# Minibinder variants against a clostridial AraC family regulator

The target was an AraC family transcriptional regulator from Clostridia, possibly a single domain of it.

Target sequence: MTQYFSQQTELIKEIHQQLTEHLDQRFTIAELSKQYLINTSTLKEIFKAVYGQPIATYMKEFRVRQAMKLLRETDASIADIANQVGYETQGKFSKAFKDVVQVLPTEYRKMQH

Starting binder: AERELEELKEYAFDKASVAAYNLAEKINKNLGGGFKITDDVVEDILDEIFKIIDKIYRKQLKKVKQQ

Here is the predicted structure of the unmutated complex.
Amino acid sequence: MTQYFSQQTELIKEIHQQLTEHLDQRFTIAELSKQYLINTSTLKEIFKAVYGQPIATYMKEFRVRQAMKLLRETDASIADIANQVGYETQGKFSKAFKDVVQVLPTEYRKMQH
Amino acid sequence: AERELEELKEYAFDKASVAAYNLAEKINKNLGGGFKITDDVVEDILDEIFKIIDKIYRKQLKKVKQQ
């Protein structure tokens, strides 16, 4: 029991590392399940138990927080930042950013200067 | 002046992006059932809006460069 749970916890930490170190890529739950040999239900449950949120919600917030850093620290365009943090379009990025931060990416950047 | 125009263009697209997705959400709620305006439809609309914004930007940029 303890060894079995500990092994799944270590796998979910590796999944977290893969997701957060390759933000410009999107990985489906099915792809991760096959890669790490863990079924999709268990993956979702352990991820939420360890990181406090479903994978999709966690990653949306993580990507937006990384985008906030890029908006503060670089002059990269909004479109380039969207791509770097894994959004297919600036439109999807701007909407996700507004949902999490409550201001537009361009507004957030202006506030920092 | 060119930098300010570019910032205004980016702001306009940011604003349009959020407005379009919010409108689609409202329409989808009001229609109920199986009808849904998808993200692909929203992105098609945004492509057209961006073309208009870019056209305005290019006209204003020409005026700034001629000064």

All structures and binding outcomes here were computed, and no affinity was measured.

## L8A/D14E

Both mutations fell in the binder's first helix. L8 had no lasting contact with the target, while D14 hydrogen-bonded to target S94 and T106 and lay against L104 and P105. Predicted affinity increased, making this variant the running best.

A8 stayed clear of the target. E14 kept the side-chain and backbone hydrogen bonds with T106 and touched S94 without bonding to it, while binder V18 lost contact with target L104. The longer acid may have reached T106 more comfortably, though this variant could not separate the two mutations.

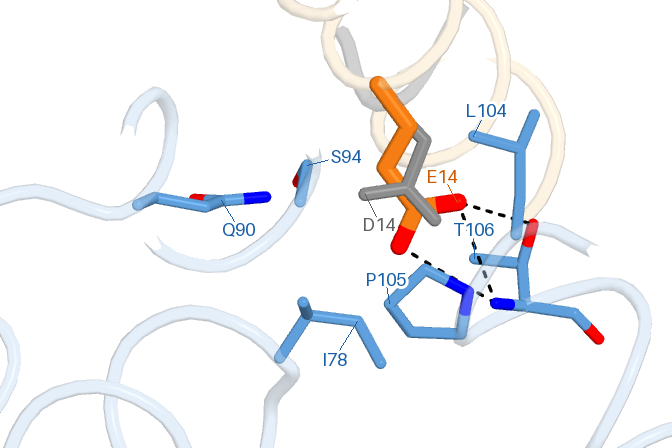
D14E near target I78, Q90, S94 and L104 to T106, with the old side chain gray, the new one orange and target residues blue. The close-ups each come from a single predicted structure, whose polar contacts are dashed; the text goes by what most predictions agree on, which may be fewer bonds.

## D47K

D47, in the binder's second helix, made no persistent target contact. Reversing its charge left predicted affinity essentially unchanged. K47 did not engage the target either, which probably explained the tolerance, and D47 stayed.

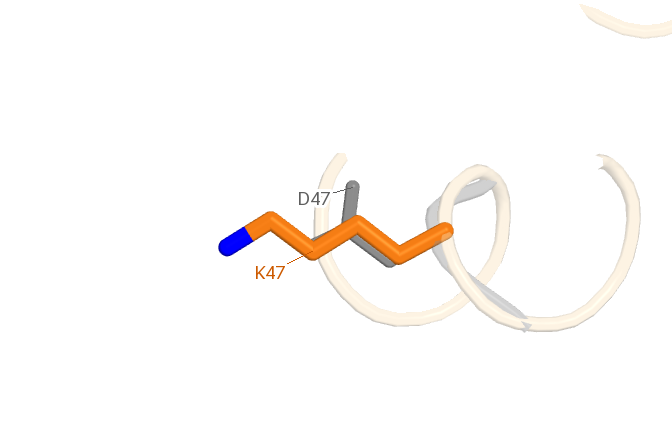
D47K, with no target residue close enough to draw.

## I37V

Binder I37 sat in a loop, off the interface. The variant was predicted to bind about as well as the running best and was not kept. Valine, one methylene smaller, also stayed out of contact.

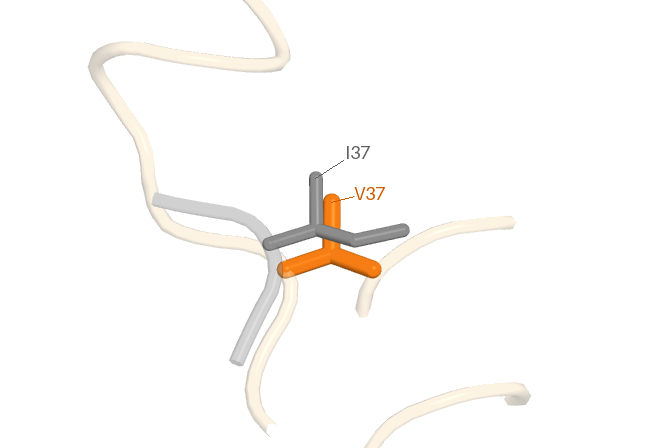
I37V, with no target residue within drawing range.

## E43Q

From the second helix, binder E43 touched and hydrogen-bonded to target T89. Computed binding went down with the amide, so glutamate remained.

Q43 preserved both interactions, but binder E10 lost its hold on target I78, and binder F13 its contact with Q90. The negative charge, close to target K92, may have helped seat the whole binder.

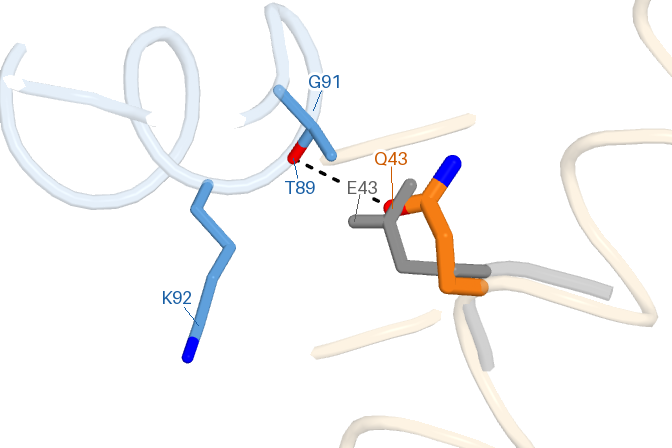
E43Q beside target T89, G91 and K92.

## K15V

Binder K15, in the first helix, rested against target L104. Predicted affinity hardly moved, and lysine was retained. The shorter V15 only grazed L104, suggesting that this contact contributed little.

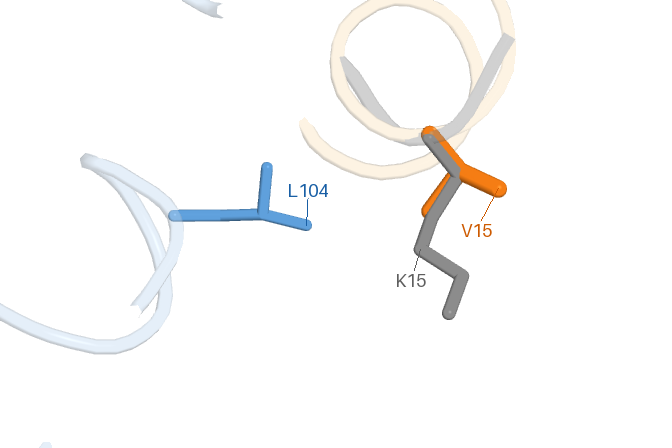
K15V beside target L104.

## Y11S

Y11, in the binder's first helix, lay against target L104 and E107. The serine variant was predicted to bind more weakly and was dropped.

S11 merely brushed T106, and the hydrogen bond from binder E10 to the backbone of target I78 disappeared. The large ring probably both covered L104 and steadied this end of the helix.

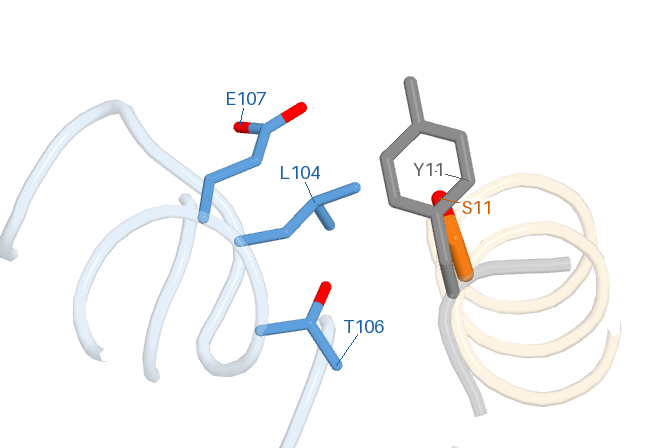
Y11S with target L104, T106 and E107.

## E14F

Binder E14 hydrogen-bonded to target T106 and nestled against S94, L104 and P105. With phenylalanine there, predicted affinity decreased sharply, and the mutation was rejected.

The binder could not be placed reliably, so its new contacts were unknown. A bulky ring unable to replace the carboxylate's hydrogen bonds was probably a poor fit for this partly polar site.

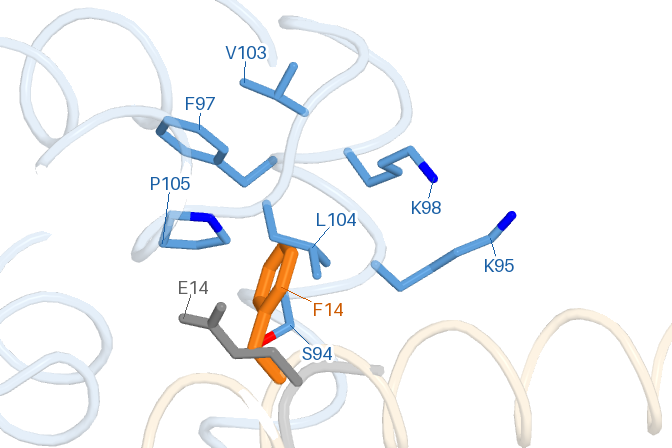
E14F laid onto the earlier design's pose, near target S94, K95, F97, K98 and V103 to P105.

## Y21R/E43D

Binder Y21, in the first helix, covered target G91, K92 and K95, and binder E43 hydrogen-bonded to T89. Computed binding fell steeply, and neither mutation was kept.

No dependable binding pose emerged. Arginine may have been repelled by the two target lysines, and aspartate may have been too short to reach T89, but their effects could not be separated.

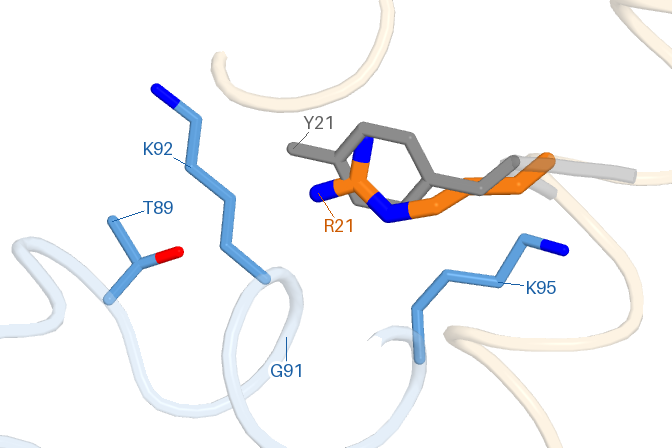
Y21R with target T89, G91, K92 and K95.

## E14D/D39K

Binder E14 held target T106 through hydrogen bonds, while D39, in the second helix, formed a salt bridge with target K92. This variant was predicted to bind far more weakly and was discarded.

D14 recovered its original contacts, including the hydrogen bond to S94, whereas K39 no longer engaged the target. Binder V18 picked up L104 and binder E43 picked up K92. Replacing an acid with a like charge near K92 was a plausible cost, although the shorter residue 14 could have shared the blame.

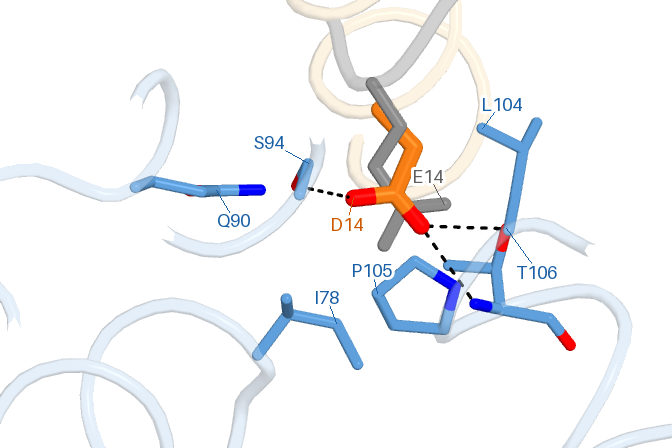
E14D among target I78, Q90, S94, L104, P105 and T106.

## F13Q

F13, in the binder's first helix, leaned on target Q90. Predicted affinity increased with glutamine, and the variant became the running best.

Q13 hydrogen-bonded to Q90, and binder E14 gained a contact with target I78. An amide able to donate and accept hydrogen bonds probably suited the polar Q90 better than a hydrophobic ring did.

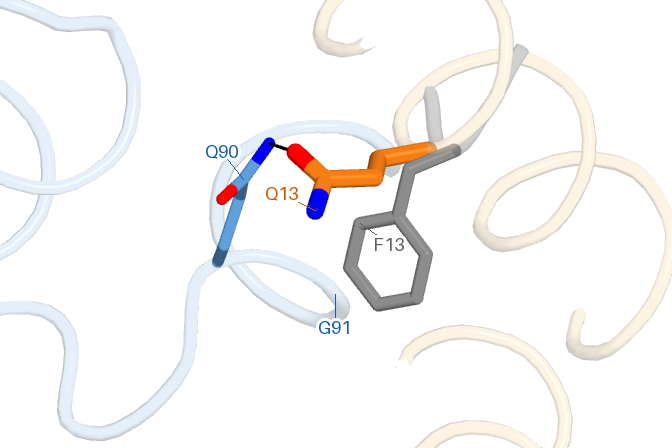
F13Q beside target Q90 and G91.

## K15V with Q13 in place

Binder K15 still touched target L104 in the running best. Valine again made no clear difference to computed binding and was not adopted. Its contact with L104 was as faint as before, consistent with a peripheral position.

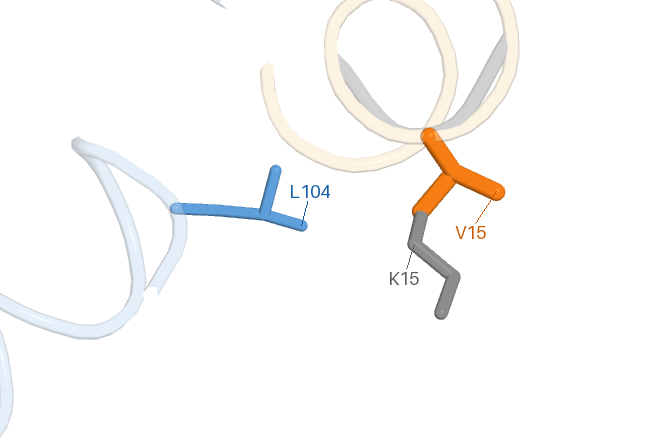
K15V next to target L104.

## E10Y

Binder E10, in the first helix, touched target I78 and hydrogen-bonded to its backbone. Computed binding went down, so E10 stayed.

Y10 still lay against I78 but lacked the hydrogen bond, and binder E14 lost its own I78 contact. The carboxylate probably accepted a bond from the backbone NH, which nonpolar contact did not make up for.

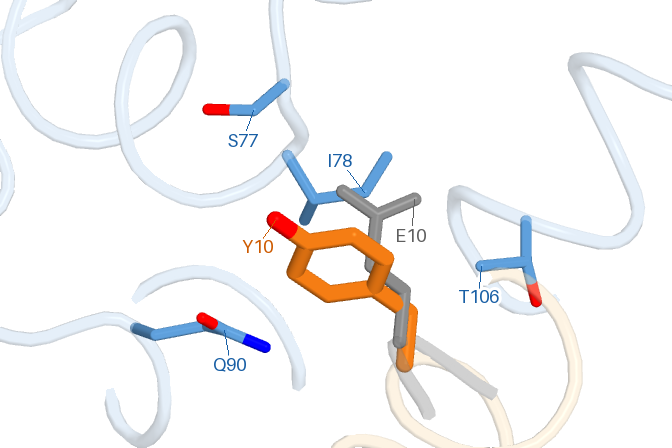
E10Y with target S77, I78, Q90 and T106.

## Q13E/E43F

Binder Q13 and E43 hydrogen-bonded to target Q90 and T89, respectively. A large decrease in predicted affinity followed, and the running best stood.

E13 kept the bond to Q90. F43 touched T89 without bonding to it, and binder V18 lost contact with target S94. Removing both charge and hydrogen bonding at 43 was a likely cause, in line with E43Q, but the new charge at 13 could also have mattered.

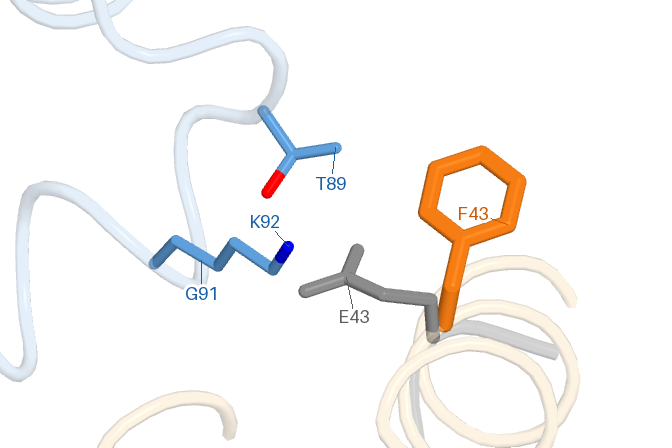
E43F beside target T89, G91 and K92.

## E10T/E14M/V18P/E43Y

Binder E10, E14 and E43 hydrogen-bonded to target I78, T106 and T89, respectively, and V18, in the first helix, touched S94 and K98. The variant was predicted to bind much more weakly and was set aside.

Its placement on the target was too uncertain to interpret. Three interface carboxylates had gone, and proline probably disrupted the helix, so no single mutation could be blamed.

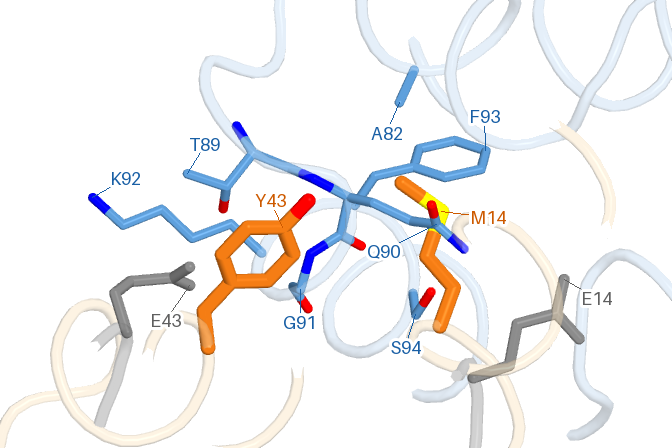
E14M and E43Y laid onto the earlier design's pose, near target A82 and T89 to S94.

## E14D

In the running best, binder E14 touched target I78, S94, L104 and P105 and hydrogen-bonded to T106. Predicted affinity decreased on shortening it, and glutamate was kept.

D14 bonded to both S94 and T106 but missed I78, and binder Q13 lost its bond to target Q90. New contacts from binder V18 to L104 and binder F50 to Q90 did not compensate. Glutamate's extra reach probably let the helix sit better. This supported D14E as a source of the first gain, and the milder loss than with E14D/D39K suggested that D39K had carried its own cost.

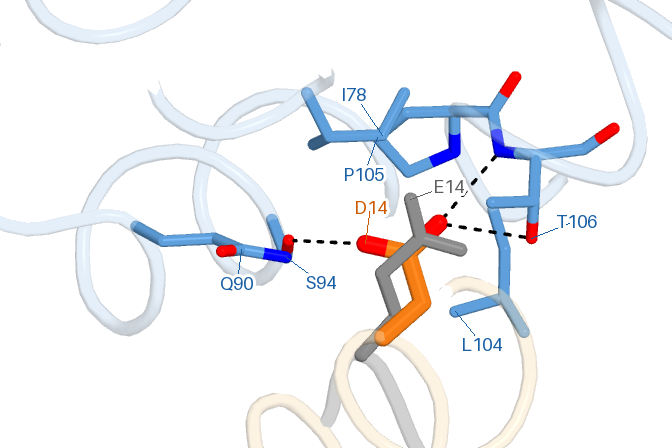
E14D with target I78, Q90, S94 and L104 to T106.

## K15F

Binder K15 lay alongside target L104. Computed binding stayed roughly level with phenylalanine, which was not carried forward.

F15 touched L104, as binder V18 now did, while binder D39 lost its contact with target K92. With lysine, valine and phenylalanine faring alike, added hydrophobic bulk here seemed to offer little.

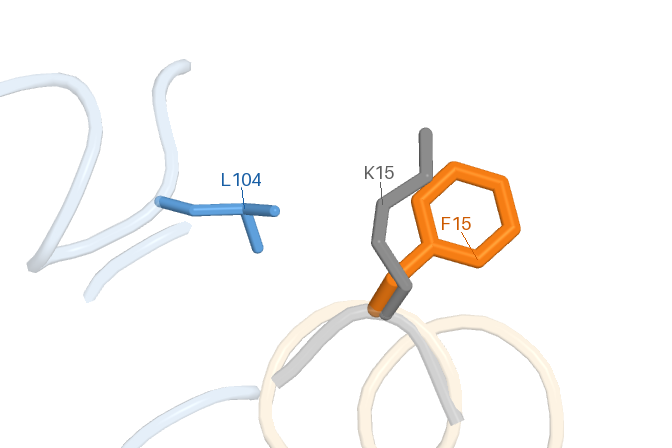
K15F beside target L104.

## A1S/E6R/K15V/I52E

Binder A1 at the N-terminus, E6 in the first helix and I52 in the second had no lasting target contacts, while K15 touched target L104. This variant was predicted to bind more tightly and became the running best.

S1, R6 and E52 remained off the interface, and V15 only skimmed L104, so the contacts did not explain the gain. Since K15V alone had been neutral, the other mutations or the combination were probably responsible.

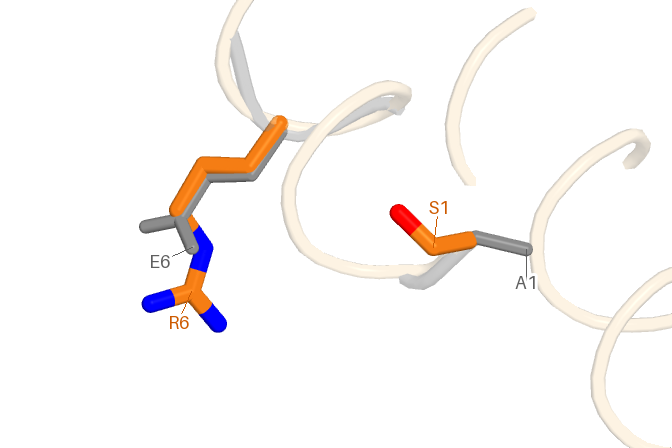
E6R and A1S, with no target residue near enough to draw.

## The final design and what the predictions favor

That variant was the best overall, carrying A1S/E6R/L8A/F13Q/D14E/K15V/I52E. It was predicted to bind far more tightly than the starting binder, through a confidently modelled interface.

Final binder: SERELREAKEYAQEVASVAAYNLAEKINKNLGGGFKITDDVVEDILDEIFKEIDKIYRKQLKKVKQQ

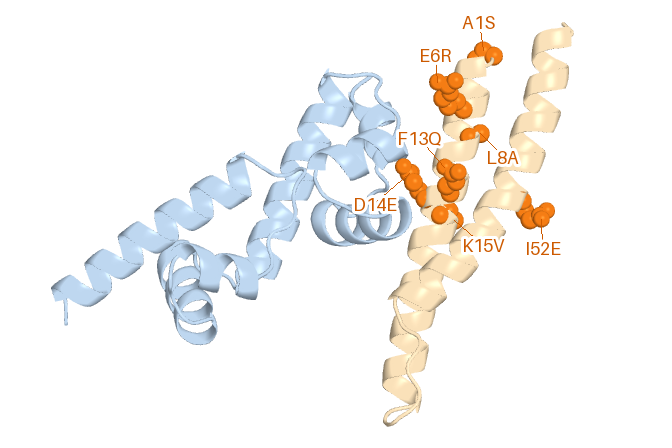
The final complex, with the target pale blue, the binder pale orange and side chains that differ from the start as orange spheres.

The predictions favored a first helix with well-placed polar side chains: glutamate at 10 for the backbone of target I78, glutamine at 13 for Q90, and glutamate rather than aspartate at 14 for T106. They also favored a large side chain, here tyrosine, at 11 against target L104 and E107. Further along, binder S17 met G91, V18 met S94 and K98, Y21 covered G91, K92 and K95, and N22 and E25 bonded to K95, though none was tested alone.

On the second helix, the predictions favored glutamate at 43 for target T89 and, less certainly, an acid at 39 near K92. Binder positions 15, 37 and 47 tolerated the mutations tried. The changes to avoid were aromatic rings at 10, 13 or 14, a small residue at 11 and loss of the charge at 43. Variants with several mutations also argued, more tentatively, against positive charges facing target K92 and K95 and against proline within the first helix.